Side-chain chemistry at a nanobody interface with YoeB

A surface that mixes hydrocarbon with charge poses a double problem: a binder must shield the nonpolar groups from water without leaving the polar ones unpartnered. The site considered here, on the putative mRNA interferase YoeB from Bacteroidota, is such a surface, built from helices, strands and loops.

The target sequence is: MGYGKFQITFTEKAITHLSFWQKSGNKVIIKKIEQLPESISNTPAEGIGKPELLKHELAGRYSRRISHEHRIVYRVDGDTVYILSLKGNY

The starting nanobody is: QVQLVESGGGLVQTGGSLRLSCAASGRLFKFFPSGWFRQAPGKEREFVSSISSNGGSTFYANSVKGRFTISRDNAKNTVYLQMNSLKAEDTAVYYCAAGYQATVGGEPILEVLYWGQGTQVTVSS

The two are predicted to dock like this:
Amino acid sequence: MGYGKFQITFTEKAITHLSFWQKSGNKVIIKKIEQLPESISNTPAEGIGKPELLKHELAGRYSRRISHEHRIVYRVDGDTVYILSLKGNY
Amino acid sequence: QVQLVESGGGLVQTGGSLRLSCAASGRLFKFFPSGWFRQAPGKEREFVSSISSNGGSTFYANSVKGRFTISRDNAKNTVYLQMNSLKAEDTAVYYCAAGYQATVGGEPILEVLYWGQGTQVTVSS
């Protein structure tokens, strides 16, 4: 994979989730978390993990599946993608 | 999960050049903004330069604009600081950093999550 068109920035909340997963040692989830941001940076609205545009209080944000129980949630602002969450199902 | 190791420091005369390298470990480094800070003896650590995760945006402290250039090569997991026209006031320990971008008062700020151990730069007359 080459470098994406969009910058990736992790919020404080996303950083705490990333630390949680690294500490957990769950290799399956860690691998997904490494793969999803690369796909997101190339094509924020399309790609692996069944991208979905969220509604209601989360309108304007996207999610993709990490696992049955967990999603990556992000928003796009200009040329930057903000990763908002890496844990939980929305 | 991200470890940063700086290299390229040393002794150089005023007007000279040095290139610092920051080798990162960890597969997620390419998704973090990164940058350089420096600390002179008896002073607080100060921002020098930052670069976005994909290298598309760069920022510099006013004291180094036009003399220093930050770059990154995500295939090599490395960030560089090219330092030209060095002055005595550039003498400091230079630290590589990675983290996330925040905005304070309309200015982009690198909020640091990971620090390197530092490399000494000494500029003499």

All structures and binding outcomes here come from computed models of the complex, not from measurement. Residues are numbered sequentially along each chain, rather than by an antibody scheme.

Initially, the binder's CDR1 loop sets Leu28, Phe31 and Phe32 against the target, while its Arg27 and Lys30 pair with target Glu34 and Glu38. CDR2 meets a target strand, and CDR3 a helix. Each step modifies the incumbent, the best design so far, and only improvements are carried forward.

The first step mutates lysine 30 to leucine, and the predicted effect on affinity is detrimental. Leucine cannot keep the salt bridge to target Glu38, a plausible cost, although the variant has no reliable pose to confirm it.

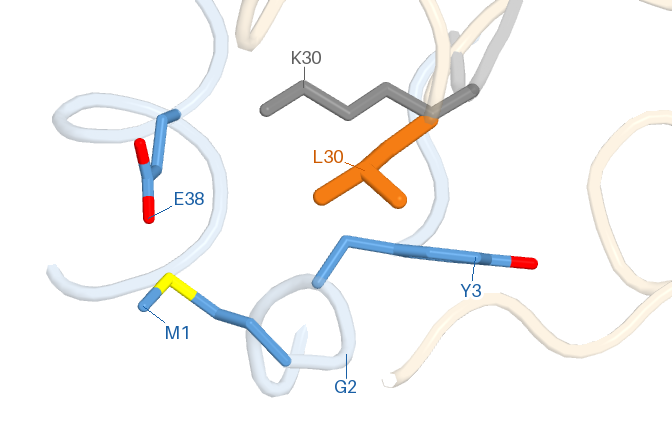
Lysine 30 to leucine, with the old side chain in gray, the new in orange, and target Met1, Gly2, Tyr3 and Glu38 in blue. Only one of the repeated predictions is pictured each time, with dashes for its possible hydrogen bonds; only those that persist from model to model count as bonds in the text.

For leucine 28 to isoleucine, the model indicates essentially unaltered binding. The isomer keeps contact with target Leu18 but loses Glu34, while new hydrogen bonds elsewhere, to target Gln7 and Thr9, may compensate. Leucine stays.

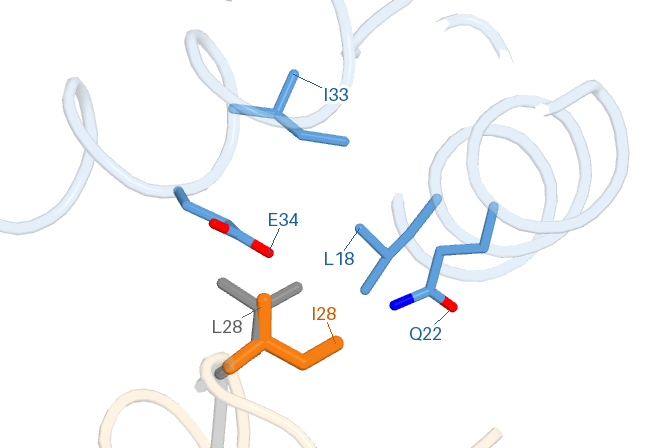
Leucine 28 to isoleucine, beside target Leu18, Gln22, Ile33 and Glu34.

Grafting phenylalanine 31 to leucine and phenylalanine 32 to tryptophan onto the incumbent is expected to loosen its grip. The original rings together cover target Ile8, Phe10, Ile15, Pro37 and Glu38. Shrinking one and enlarging the other may spoil that fit, but the new arrangement is uncertain.

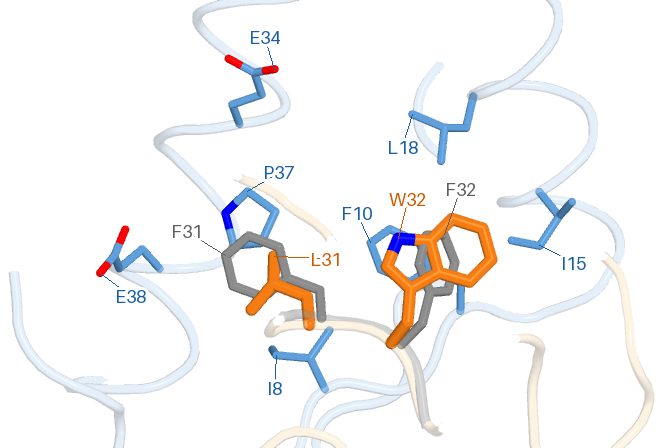
Phenylalanine 31 to leucine and phenylalanine 32 to tryptophan, overlaid on the earlier pose with target Ile8, Phe10, Ile15, Leu18, Glu34, Pro37 and Glu38.

When CDR2 is mutated from serine 53 to glycine, computed affinity holds. The serine's hydrogen bond to the backbone of target Ile8 disappears, suggesting that it contributes little here. The incumbent stands.

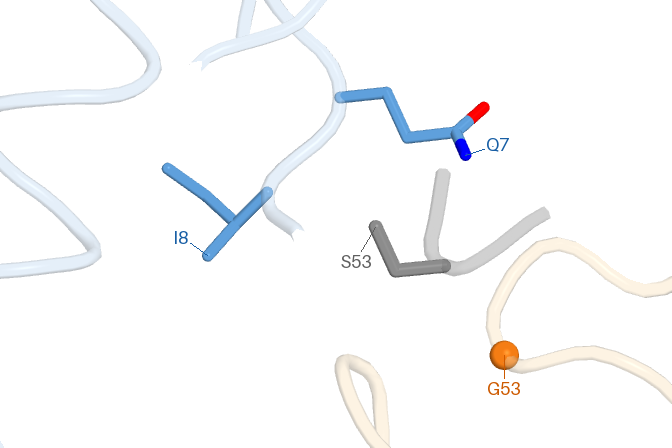
Serine 53 to glycine, beside target Gln7 and Ile8.

Following leucine 28 to valine and asparagine 54 to tryptophan, the nanobody is predicted to bind more weakly. Valine shortens a side chain resting on target Leu18 and Glu34, while tryptophan adds bulk where asparagine only grazes target Gly4, Phe6 and Gln7. No dependable pose emerges, and either mutation could be responsible.

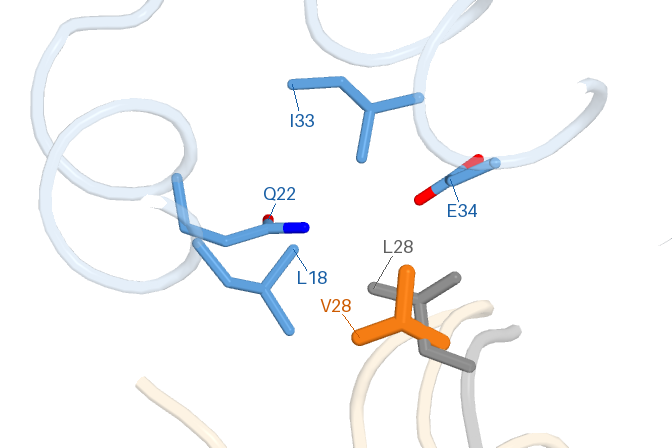
Leucine 28 to valine, beside target Leu18, Gln22, Ile33 and Glu34.

The binder bearing leucine 28 to glutamine is expected to stick less well than the incumbent. Its placement is unresolved, but an amide is probably a poor substitute for hydrocarbon next to target Leu18.

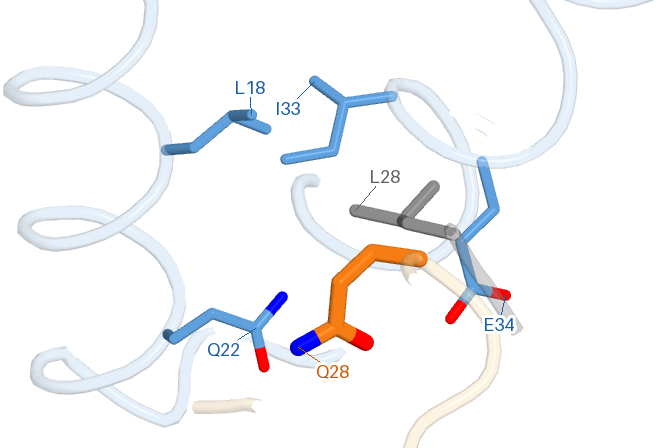
Leucine 28 to glutamine, beside target Leu18, Gln22, Ile33 and Glu34.

From serine 52 to aspartate, no appreciable effect on affinity is expected. Serine lies against target Gln7, whereas aspartate only brushes it, so this contact appears to matter little. Serine is retained.

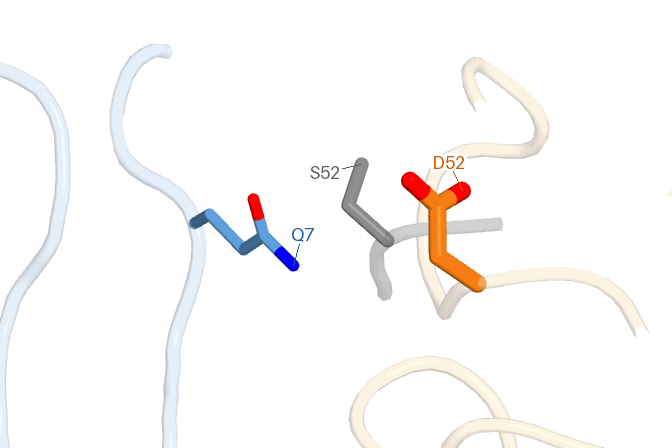
Serine 52 to aspartate, beside target Gln7.

For leucine 28 to asparagine, the model indicates impaired binding. The complex cannot be placed with confidence, but the result echoes glutamine and suggests that the surface around target Leu18 prefers a nonpolar partner.

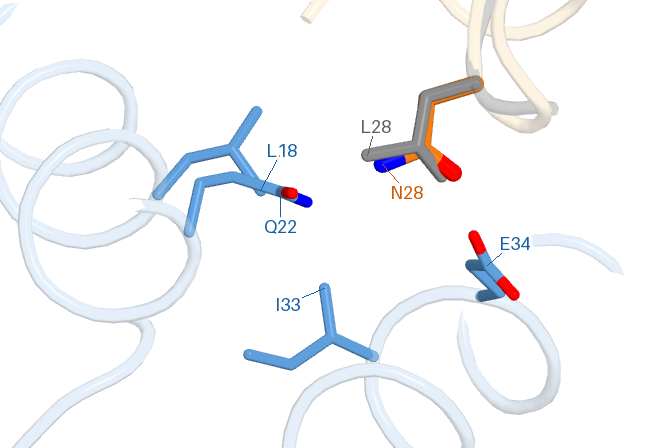
Leucine 28 to asparagine, overlaid on the earlier pose with target Leu18, Gln22, Ile33 and Glu34.

Introducing arginine 27 to aspartate with leucine 28 to valine loosens the predicted grip. An acid replaces the salt-bridge partner of target Glu34, and the neighbouring side chain shrinks. Repulsion and lost packing are both plausible, though no trustworthy pose supports either.

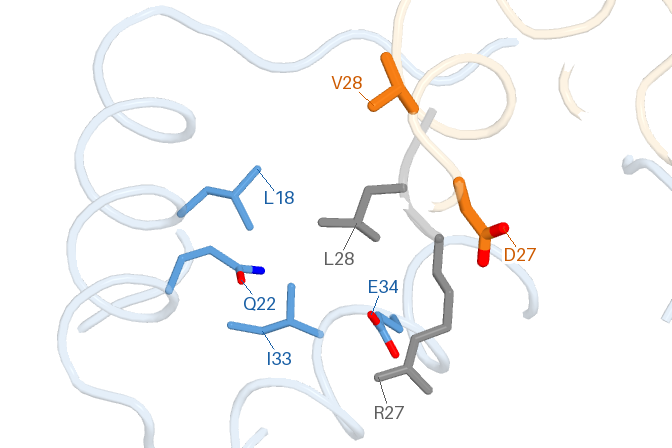
Arginine 27 to aspartate and leucine 28 to valine, overlaid on the earlier pose with target Leu18, Gln22, Ile33 and Glu34.

As a result of phenylalanine 31 to histidine and proline 33 to isoleucine, modelled affinity decreases. A more polar ring may suit target Ile8, Phe10 and Pro37 poorly, and the proline, despite having no steady target contact, may shape the loop. The variant's geometry remains uncertain.

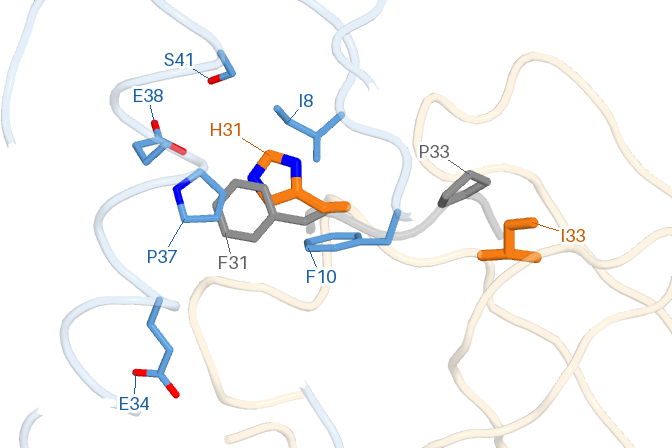
Phenylalanine 31 to histidine and proline 33 to isoleucine, with target Ile8, Phe10, Glu34, Pro37, Glu38 and Ser41.

Following leucine 28 to phenylalanine and alanine 102 to threonine, the nanobody is predicted to bind far more strongly. The ring keeps leucine's contacts with target Leu18 and Glu34 and also reaches Gln22, Ile30 and Ile33, apparently covering helical surface that leucine leaves open. Binder Arg27 gains packing against target Ile30, binder Lys30 a salt bridge to target Glu34, and binder Gln101 a hydrogen bond from its backbone to target Thr9. Position 102 makes no steady contact before or after, so the ring is the likelier cause, although no variant isolates it. Both mutations enter the incumbent.

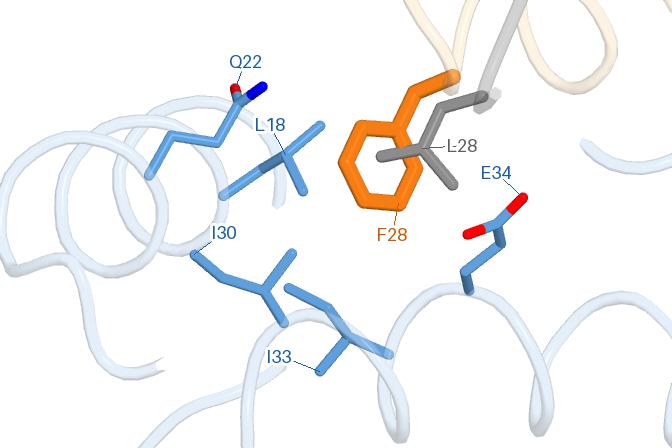
Leucine 28 to phenylalanine, among target Leu18, Gln22, Ile30, Ile33 and Glu34.

The predicted effect of serine 57 to threonine with glutamine 101 to glycine is strongly detrimental. Threonine gains a hydrogen bond to target Gln7, but glycine gives up the packing and hydrogen bond at target Thr9, and binder Lys30 loses its bridge to target Glu34. Added flexibility in CDR3 may compound these losses.

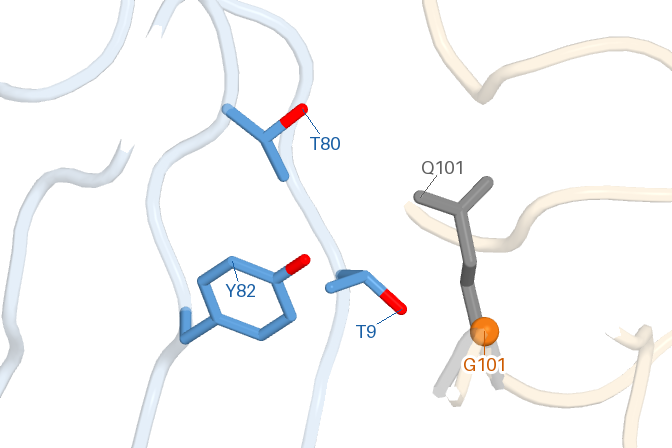
Glutamine 101 to glycine, beside target Thr9, Thr80 and Tyr82.

For glycine 99 to arginine, the model indicates impaired binding. Neither residue steadily touches the target, but binder Gln101 exchanges its hold on target Thr9 for backbone hydrogen bonds with target Phe10 and Glu12 and packing against Tyr82. These contacts alone do not explain the decline.

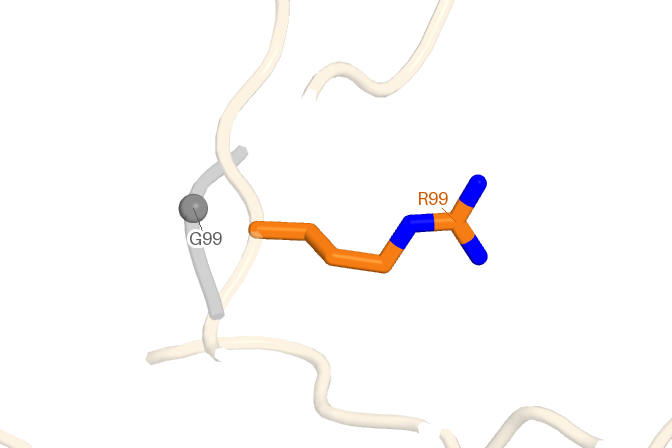
Glycine 99 to arginine, with no target residue near enough to draw.

Grafting tyrosine 100 to threonine onto the incumbent greatly loosens its modelled grip. Tyrosine lies against target Glu12 and hydrogen-bonds to it. Threonine, presumably too short to do either, merely skims target Thr9, Phe10 and Ile15.

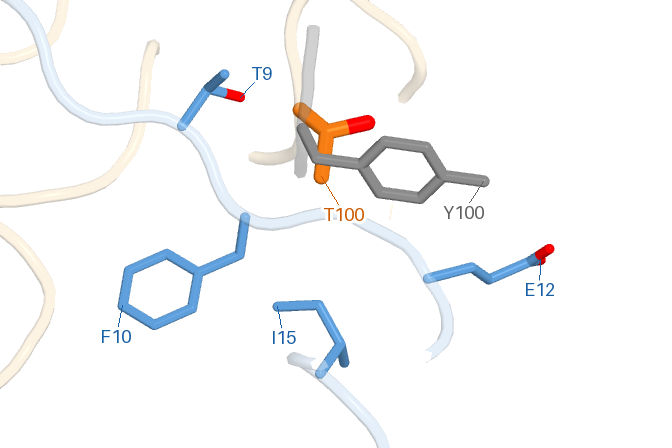
Tyrosine 100 to threonine, beside target Thr9, Phe10, Glu12 and Ile15.

As a result of lysine 30 to tyrosine and glycine 56 to leucine, predicted affinity falls sharply. Tyrosine cannot reproduce the salt bridges to target Glu34 and Glu38, whereas the glycine has no steady contact to lose. The missing charge is a reasonable suspect, but the pose is unreliable and the mutations are confounded.

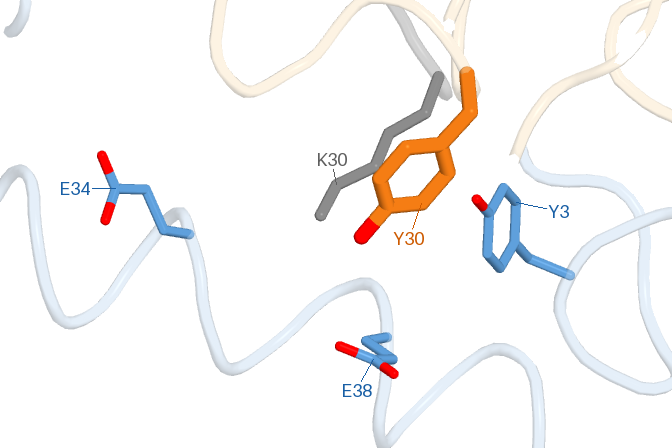
Lysine 30 to tyrosine, beside target Tyr3, Glu34 and Glu38.

The binder bearing phenylalanine 31 to tyrosine is predicted to stick better than the incumbent, and replaces it. The ring still meets target Ile8, Phe10, Glu34 and Pro37, adds Tyr3, and now hydrogen-bonds to the backbone of target Glu34 and Glu38. The hydroxyl thus seems to find polar partners while preserving the nonpolar fit. Binder Lys30 and Ser53 also gain hydrogen bonds to target Tyr3, and the serine another to target Gln7.

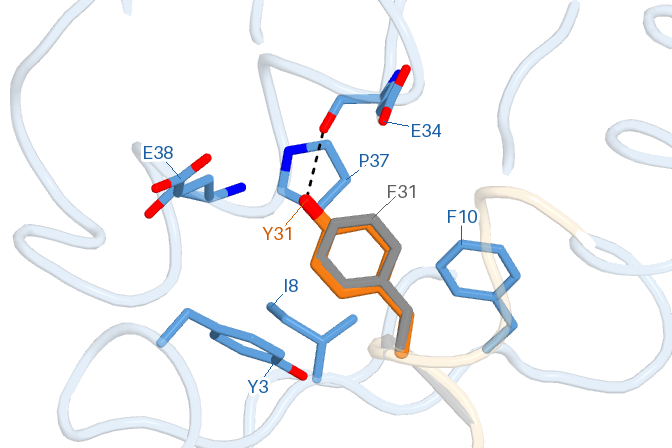
Phenylalanine 31 to tyrosine, among target Tyr3, Ile8, Phe10, Glu34, Pro37 and Glu38.

The expected effect of tyrosine 31 to tryptophan is severely detrimental. The indole still touches target Ile8, Phe10 and Pro37 but loses Tyr3 and both backbone hydrogen bonds. Binder Phe28 and Lys30 also shed contacts, suggesting that the larger ring disturbs its neighbours.

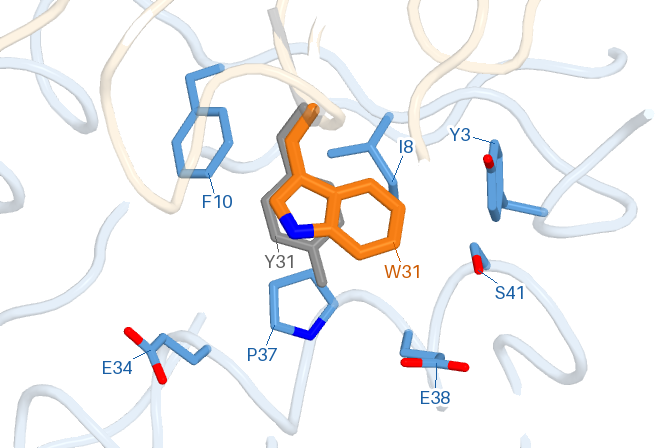
Tyrosine 31 to tryptophan, among target Tyr3, Ile8, Phe10, Glu34, Pro37, Glu38 and Ser41.

For lysine 30 to tyrosine alone, the model indicates greatly impaired binding. Tyrosine stays against target Tyr3 and hydrogen-bonds to the backbone of target Gly2, but the pose shifts, and binder positions 27 and 30 both lose their salt bridges to target Glu34. New contacts elsewhere apparently cannot replace this charge pairing.

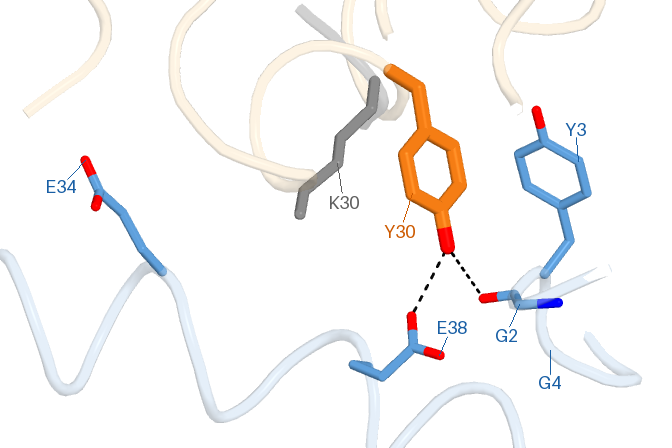
Lysine 30 to tyrosine, beside target Gly2, Tyr3, Gly4, Glu34 and Glu38.

Introducing phenylalanine 32 to leucine with leucine 113 to phenylalanine greatly weakens the predicted grip. Position 32 trades target Phe10 and Leu18 for Ile15, while position 113 extends from target Ile15 to Thr16 and Ser19. The pose shifts and binder Arg27 and Phe28 leave target Ile30, so the added CDR3 contacts may come at the expense of CDR1.

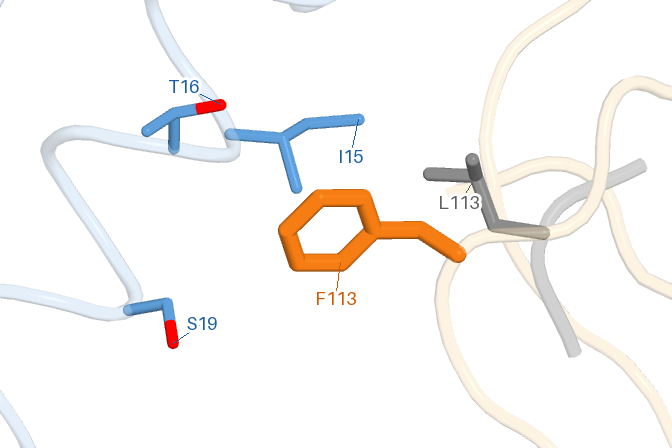
Leucine 113 to phenylalanine, beside target Ile15, Thr16 and Ser19.

The best design overall combines leucine 28 to phenylalanine, phenylalanine 31 to tyrosine and alanine 102 to threonine. Its interface is modelled with confidence, and it is predicted to bind far better than the starting nanobody.

Its sequence is: QVQLVESGGGLVQTGGSLRLSCAASGRFFKYFPSGWFRQAPGKEREFVSSISSNGGSTFYANSVKGRFTISRDNAKNTVYLQMNSLKAEDTAVYYCAAGYQTTVGGEPILEVLYWGQGTQVTVSS

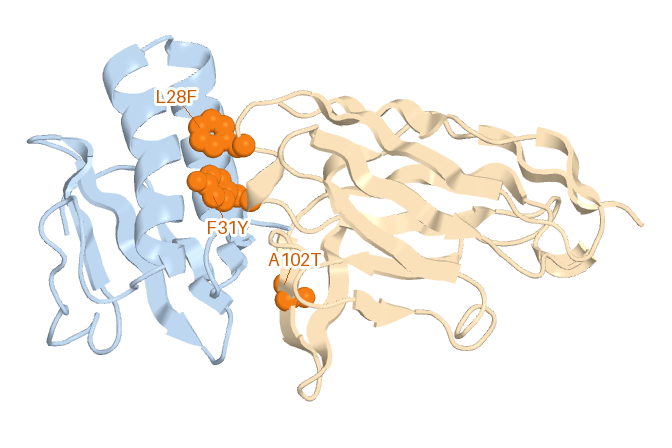
The final complex, with the target pale blue, the binder pale orange, and side chains that differ from the start as orange spheres.

Against this target, the predictions favor a CDR1 that combines aromatic packing with positive charge. In the binder, this means phenylalanine at 28 against the helices, tyrosine at 31 for both packing and hydrogen bonding, and lysine at 30 near target Glu34. Binder Tyr100 supports the interface from CDR3. Binder Arg27, Phe32 and Gln101 also appear worth keeping, though that evidence comes from paired mutations, while positions 52 and 53 tolerate the small substitutions tried. The predictions disfavor amides at 28, uncharged replacements at 30, tryptophan at 31, arginine at 99 and a short side chain at 100. Added bulk appears useful where it reaches more of the target while leaving the salt bridges to its Glu34 intact.